# Reshaping a minibinder against a thioredoxin family protein

The starting design is a 66-residue, three-helix minibinder set against a thioredoxin family protein from Desulfobulbales.

Target sequence: MVSIQIAAPPGSLCKQTEQCIAQLIEDQGLDCSVELVHDFDTIIELGVYAIPGLLIDGTLKSVGRVPEIHELIDWLGLGQAP

Starting design: SEDQAAFERALAYFMRGEYEKSGRELAKIGRNMERLGYSDELIAEFLISLAKQVVKLAEAIRAANQ

In silico complex, binder last:
């Protein structure tokens, strides 16, 4: 099971990121947990110094922007090459 | 990322006593938040938390180097 953390206050950017991930989970049948981290002190304890931030399995993947769908695909190992 | 790098520079400047330069690096993070559409209130709150983290890390580094 893959653990995904979205580090951002409540709002459109957080929702946008969450929706992209939810779509991938549905489309790919992924076994992922998604946690929303809204508290600034907790966000900073995770090492996220710019929001929105994204962590996959505890590893910081992006900060200060909403990740694009192709980035999520790459980080989750979903890239398709027969 | 550019924002994570700005934080690292802010810490380095703070460690050298260059507080104005430290603040200017953190301000870059705030300008990106403004570009993303975050409110001034959220930006101010996050920047305050970041500044506190700079101080906390600086104290930890100095303690570890003694």
């Amino acid at each position: 099971m893959v653990s995904i953390q979205i580090a951002a206050p409540p709002g459109s950017l957080c929702k946008q990121t969450e929706q992209c991930i939810a779509q991938l989970i549905e489309d790919q049948g992924l076994d992922c947990s998604v946690e929303l981290v809204h508290d600034f002190d907790t966000i900073i304890e995770l090492g996220v110094y710019a929001i929105p931030g994204l962590l996959i399995d505890g590893t910081l993947k992006s900060v200060g922007r909403v990740p694009e769908i192709h980035e999520l695909i790459d980080w989750l190992g979903l890239g398709q090459a027969p | 990322s550019e924002d994570q790098a700005a934080f690292e520079r802010a810490l380095a400047y703070f460690m050298r006593g260059e507080y104005e330069k430290s603040g200017r690096e953190l301000a870059k993070i705030g300008r990106n938040m403004e570009r993303l559409g975050y409110s001034d209130e959220l930006i101010a709150e996050f920047l305050i938390s970041l500044a506190k983290q700079v101080v906390k890390l600086a104290e930890a580094i100095r303690a570890a180097n003694q």

On the binder's first helix, Asp3, Gln4 and Phe7 meet the target loop around Tyr49 and Ala50. The second helix reaches target Leu13, Ile51 and Gly64, and binder Tyr38, in the following loop, nestles against target Pro9 and Pro52. The third helix lies across target Phe40, Ile44 and Tyr49.

All structures and binding effects here are computed predictions, not experimental findings.

## Round 1: p.Leu36Phe and p.Tyr38His

Honestly, the p.Leu36Phe and p.Tyr38His mutant looks like a large step backward in predicted binding. Phe36, on helix 2, adds target Gly64 and Arg65 to the existing Leu13 contact. His38 hydrogen-bonds to the backbone of target Ile51 but gives up tyrosine's packing against Pro9, Leu13 and Pro52, and binder Asn32 loses its bond to target Gly64. Either substitution could be responsible, and neither is kept.

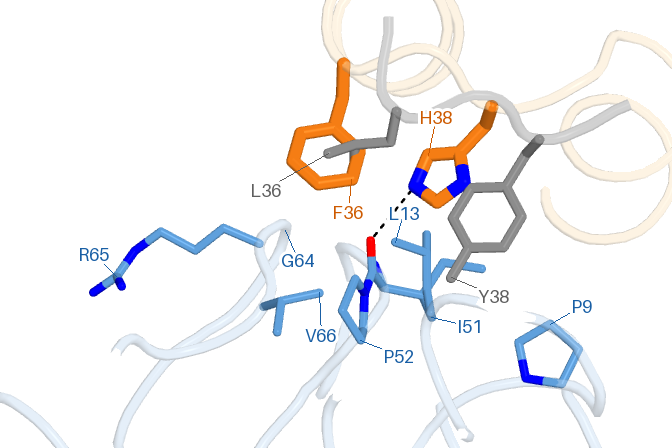
Substitutions p.Leu36Phe and p.Tyr38His, with old side chains gray, new ones orange, and target residues including Leu13, Ile51 and Gly64 blue. Here and below, any dashes link polar atoms that lie close in one sampled model; only those that persist from model to model count as bonds in the text.

## Round 2: p.Leu42Gln

Summary for p.Leu42Gln: a predicted improvement. Leu42, on helix 3, rests against target Pro9 and Phe40, whereas glutamine only grazes them. Meanwhile, binder Ile29 gains contact with target Ala50, so easing one contact may let the binder settle better elsewhere. This becomes the best design so far.

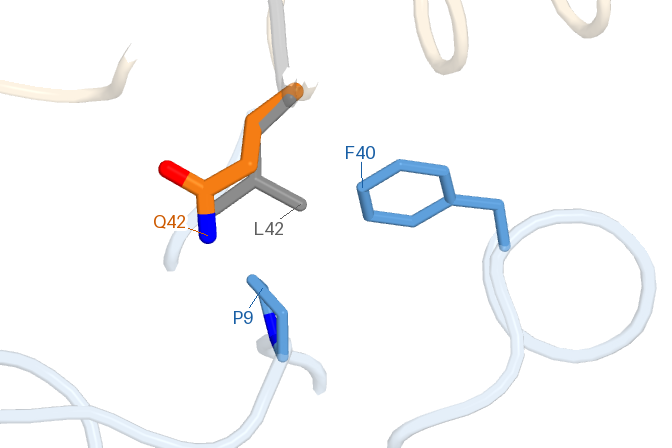
Substitution p.Leu42Gln beside target Pro9 and Phe40.

## Round 3: p.Gln4Glu and p.Tyr38Phe

With p.Gln4Glu and p.Tyr38Phe, predicted target binding is diminished. The binder sits differently: position 4 trades backbone hydrogen bonds with target Gly47 and Tyr49 for one with Phe40, bringing its new negative charge near target Asp39. Phe38 leaves the patch around target Pro9 for Ile44, Gly47 and Tyr49. The rearrangement cannot be assigned to either substitution, and both are dropped.

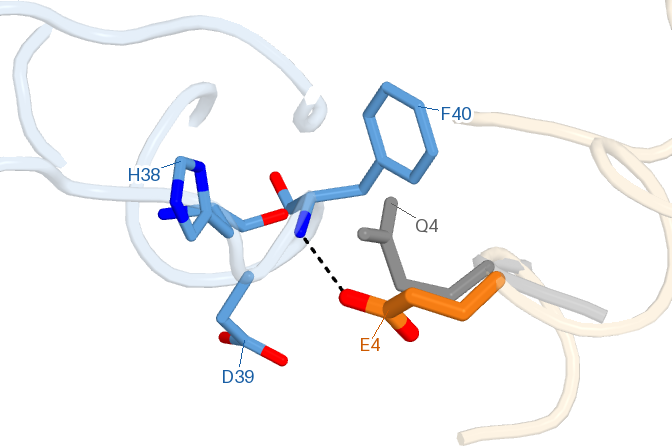
Substitution p.Gln4Glu near target Asp39 and Phe40, with the old binder overlaid on the new pose.

## Round 4: p.Phe7Arg and p.Met33Phe

Placing p.Phe7Arg and p.Met33Phe in the binding region is predicted to strongly disfavor binding. Beforehand, Phe7 leans on target Tyr49 and Met33 on target Ile51; afterward, the binder cannot be placed reliably. A charge and a rigid ring may suit these nonpolar contacts poorly, but that is conjecture. Both are discarded.

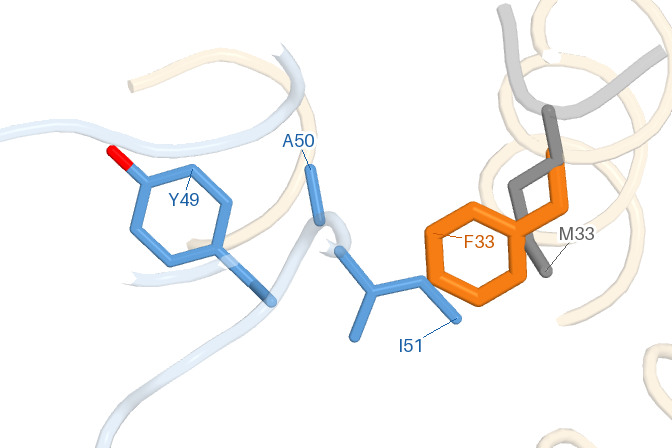
Substitution p.Met33Phe with target Tyr49, Ala50 and Ile51.

## Round 5: p.Phe7Tyr

The p.Phe7Tyr mutant looks like a major step backward in the model. The binder shifts, the ring moves from target Tyr49 to Pro9 and Phe40, and binder Gln4 loses its hydrogen bonds to the target backbone. Since tyrosine adds only a hydroxyl, the original site probably lacks room or a partner for it. Phe7 stays.

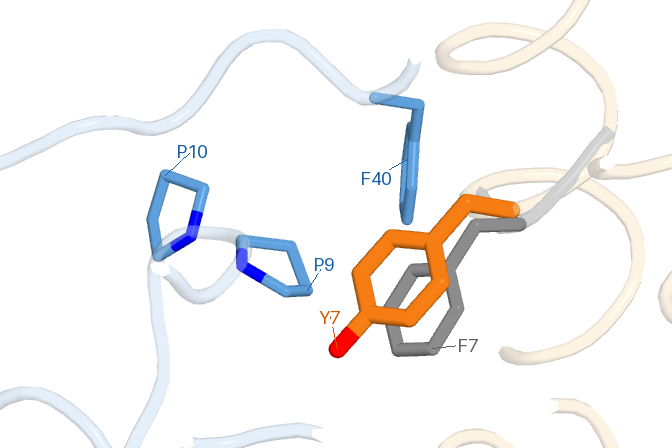
Substitution p.Phe7Tyr near target Pro9 and Phe40, with the old binder overlaid on the new pose.

## Round 6: p.Asp3Leu

Summary for p.Asp3Leu: a large predicted setback. Asp3 lies against target Ala50, and with leucine no dependable arrangement of the complex emerges. Leucine would ordinarily suit an alanine neighbor, so the contacts do not explain this result. The substitution is not carried forward from this round.

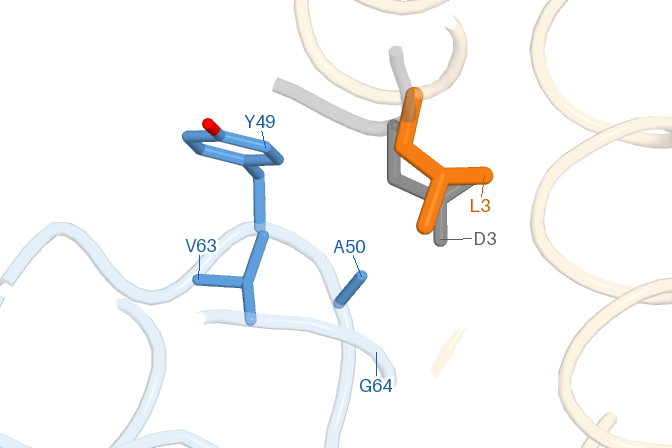
Substitution p.Asp3Leu with target Tyr49, Ala50, Val63 and Gly64.

## Round 7: p.Ser49Lys and p.Leu57Asp

With p.Ser49Lys and p.Leu57Asp, both on helix 3, modelled target binding is enhanced. Serine's hydrogen bond to target Asp41 becomes a salt bridge, and lysine's long stem lies against target Phe40. Position 57 only skims target Tyr49 before and after, while binder Gln53 loses its contact with that ring. Lysine seems the likelier contributor, though it is not tested alone. Both substitutions are kept.

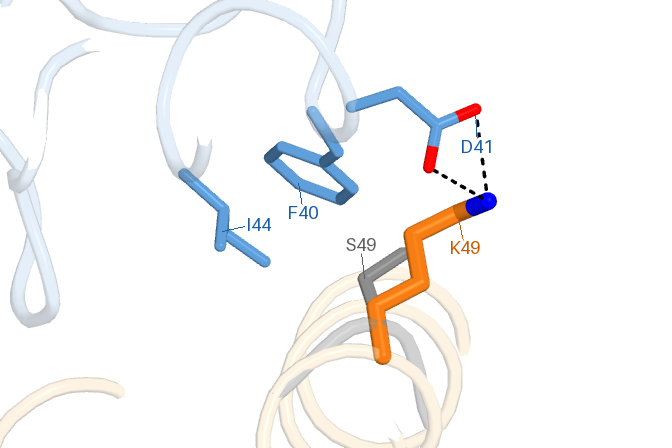
Substitution p.Ser49Lys beside target Phe40, Asp41 and Ile44.

## Round 8: p.Glu45Ile and p.Phe46Tyr

Introducing p.Glu45Ile and p.Phe46Tyr into helix 3 is expected to strongly disfavor binding. Position 45 still touches target Phe40. Phe46 spans target Phe40, Ile44, Tyr49, Ala50 and Ile51; tyrosine loses Ala50 and hydrogen-bonds to the backbone of target Val48. That bond may not repay burying a hydroxyl, although Ile45 could also contribute. Neither is retained.

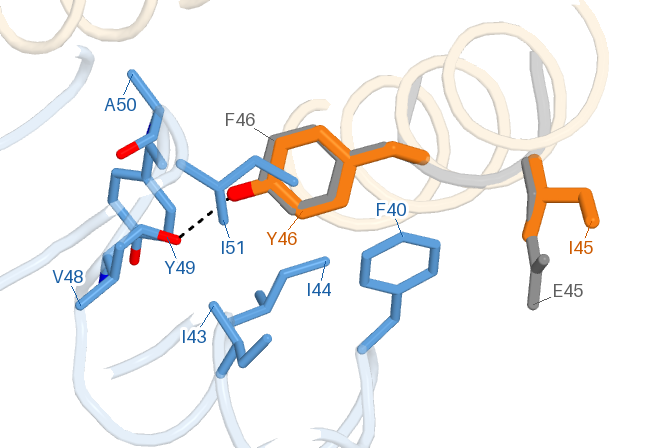
Substitutions p.Phe46Tyr and p.Glu45Ile among target Phe40, Ile44, Val48 and Tyr49.

## Round 9: p.Phe46Tyr and p.Gln53Ile

Frankly, the p.Phe46Tyr and p.Gln53Ile mutant looks far worse in the prediction. It alters the central ring and a helix 3 contact with target Ile44, leaving no trustworthy placement to inspect. Tyr46 is shared with the previous round, which casts suspicion on it without isolating it. The pair is set aside.

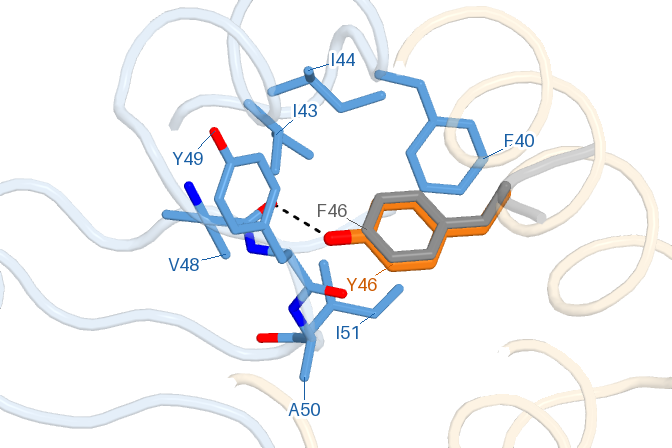
Substitution p.Phe46Tyr with target Phe40, Ile44, Tyr49 and Ile51.

## Round 10: p.Tyr38Phe and p.Glu45Arg

Summary for p.Tyr38Phe with p.Glu45Arg: a computed setback. Phe38 keeps target Pro9, Leu13, Ile51 and Pro52, and Arg45 keeps target Phe40. These unchanged contacts cannot tell us whether the missing hydroxyl or the reversed charge matters. The best design so far stands.

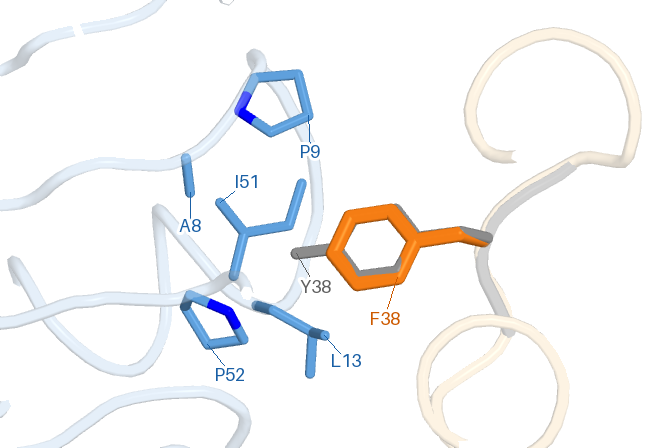
Substitution p.Tyr38Phe against target Pro9, Leu13, Ile51 and Pro52.

## Round 11: p.Ser1Lys and p.Arg35Asn

With p.Ser1Lys and p.Arg35Asn, expected target binding is diminished. The binder's first residue brushes target Val63 either way, while position 35, on helix 2, loses a faint contact with target Gly64. Such marginal contacts explain little, and both substitutions are dropped.

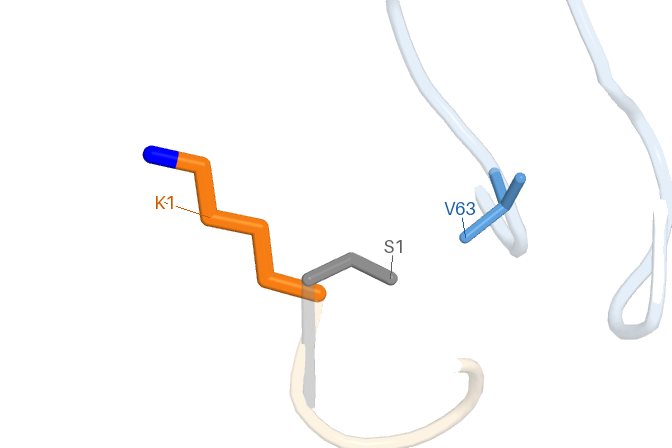
Substitution p.Ser1Lys near target Val63.

## Round 12: p.Asp3Leu and p.Gln53Lys

Together, p.Asp3Leu and p.Gln53Lys in the binding region are predicted to favor binding. Leu3 keeps the contact with target Ala50, now without a charge. Lys53 retains target Ile44 and regains Tyr49, plausibly through its longer hydrocarbon stem.

Leucine alone fares badly in round 6, so its effect appears to depend on context: Lys53, the round 7 substitutions, or both. This pair joins the best design so far.

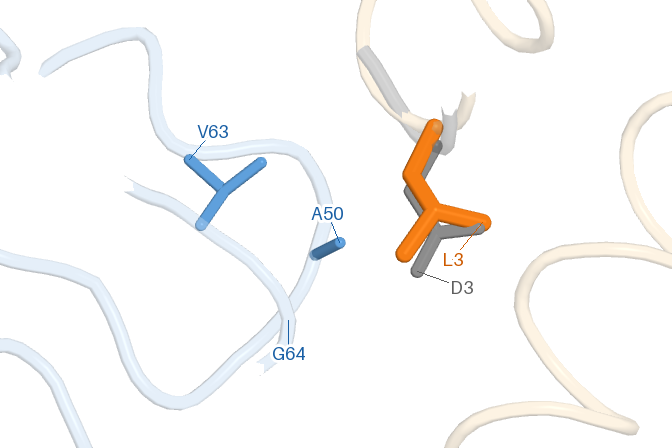
Substitution p.Asp3Leu beside target Ala50, Val63 and Gly64.

## Round 13: p.Leu3Phe

Honestly, the p.Leu3Phe mutant looks like a wash in predicted binding. The ring keeps target Ala50 and also reaches Val63 and Gly64. Leucine may already supply the useful nonpolar contact here, and it stays.

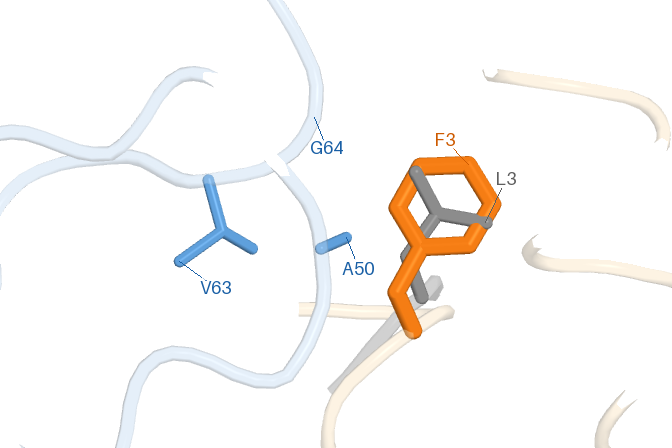
Substitution p.Leu3Phe beside target Ala50, Val63 and Gly64.

## Round 14: p.Gln4Leu

Summary for p.Gln4Leu: a neutral change in the model. Leucine still lies against target Tyr49 but gives up the backbone bonds to Gly47 and Tyr49 and the contacts with Leu60 and Val63. Those bonds may offer little net gain, since polar groups must shed water to form them. Gln4 is retained.

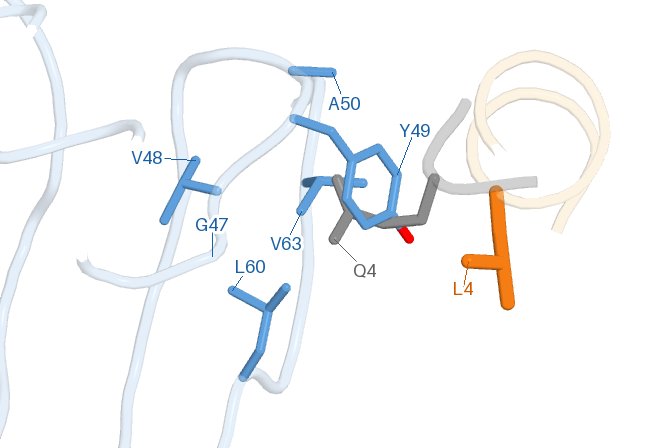
Substitution p.Gln4Leu with target Gly47, Tyr49, Leu60 and Val63.

## Round 15: p.Tyr38Trp

With p.Tyr38Trp, computed target binding is diminished. Tryptophan maintains contact with target Pro9, Leu13 and Ile51 but loses Pro52, suggesting that the bulkier ring fits this patch less well. Tyr38 stays.

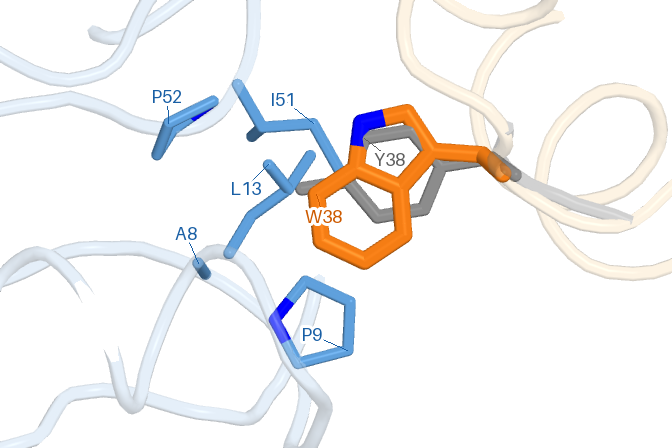
Substitution p.Tyr38Trp with target Pro9, Leu13, Ile51 and Pro52.

## Round 16: p.Leu36Asn and p.Lys53Arg

Within the binding region, p.Leu36Asn and p.Lys53Arg have a neutral predicted influence on binding. Asn36 keeps target Leu13 and adds backbone hydrogen bonds to Ile51 and Gly64. Arg53 bonds to the backbone of target Ile44 but loses Tyr49. Gains and losses may cancel, or each may be small. Neither is adopted.

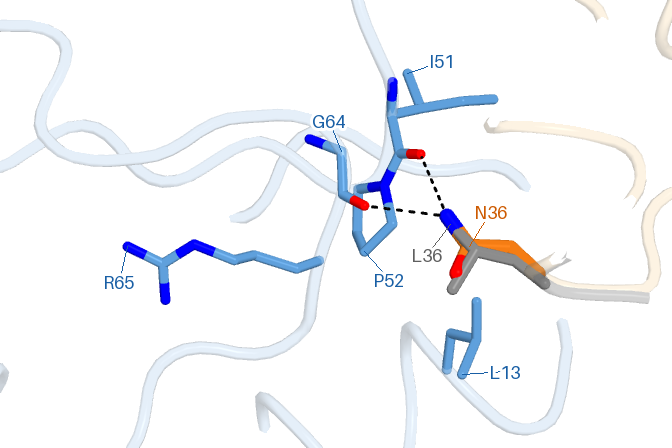
Substitution p.Leu36Asn beside target Leu13, Ile51 and Gly64.

## Round 17: p.Leu3Asn and p.Glu8Val

The p.Leu3Asn and p.Glu8Val mutant looks like a step backward in modelled binding. On helix 1, Asn3 still meets target Ala50, while Val8 loses glutamate's glancing contact with target Tyr49. In this background a polar residue may suit Ala50 less well, but the two effects are not separated. Both are discarded.

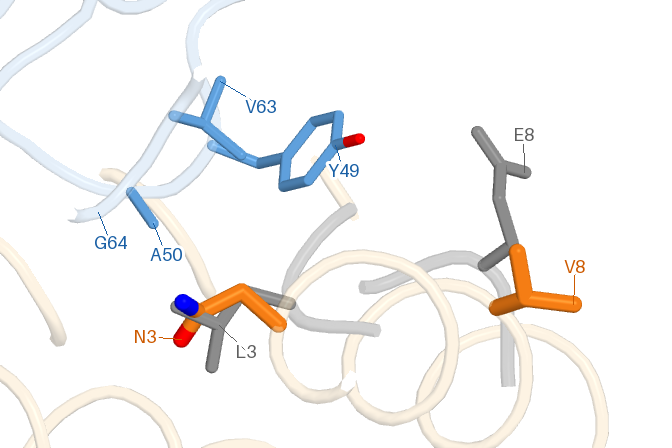
Substitutions p.Leu3Asn and p.Glu8Val with target Tyr49, Ala50 and Val63.

## The resulting design

The best design overall comes from round 12 and carries p.Asp3Leu, p.Leu42Gln, p.Ser49Lys, p.Gln53Lys and p.Leu57Asp. It is predicted to bind far better than the start, with a confidently modelled interface.

Final sequence: SELQAAFERALAYFMRGEYEKSGRELAKIGRNMERLGYSDEQIAEFLIKLAKKVVKDAEAIRAANQ

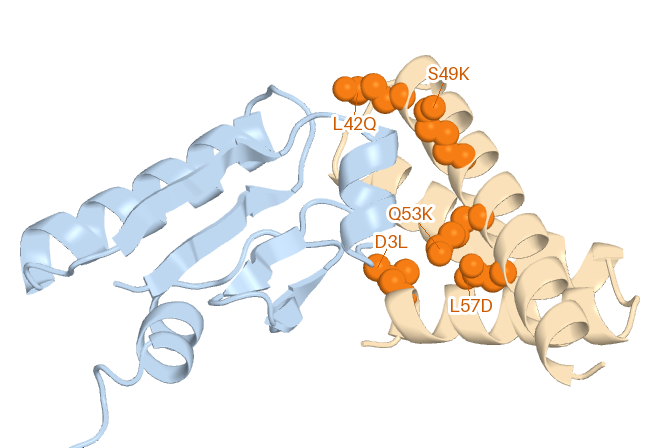
The final complex, with the target pale blue, the binder pale orange, and side chains that differ from the start as orange spheres.

## What this target wants from a binder

The predictions favor an aromatic core: binder Phe7 against target Tyr49, Phe46 across target Phe40, Ile44 and the Tyr49 to Ile51 loop, and Tyr38 against target Pro9, Leu13, Ile51 and Pro52. They disfavor tyrosine at binder position 7 and tryptophan at 38. Paired substitutions that include Tyr46, His38 or Phe38, or that replace Glu45, also fare worse.

Around that core, the predictions favor glutamine over leucine at binder position 42. The preferred combinations put Lys49 beside target Asp41 and Lys53 along target Ile44 and Tyr49. With those lysines present, leucine or phenylalanine serves at binder position 3, facing target Ala50, and position 4 accepts glutamine or leucine. Extra contacts or hydrogen bonds do not by themselves ensure better predicted binding, so avoid trading the fit of the core rings to obtain them.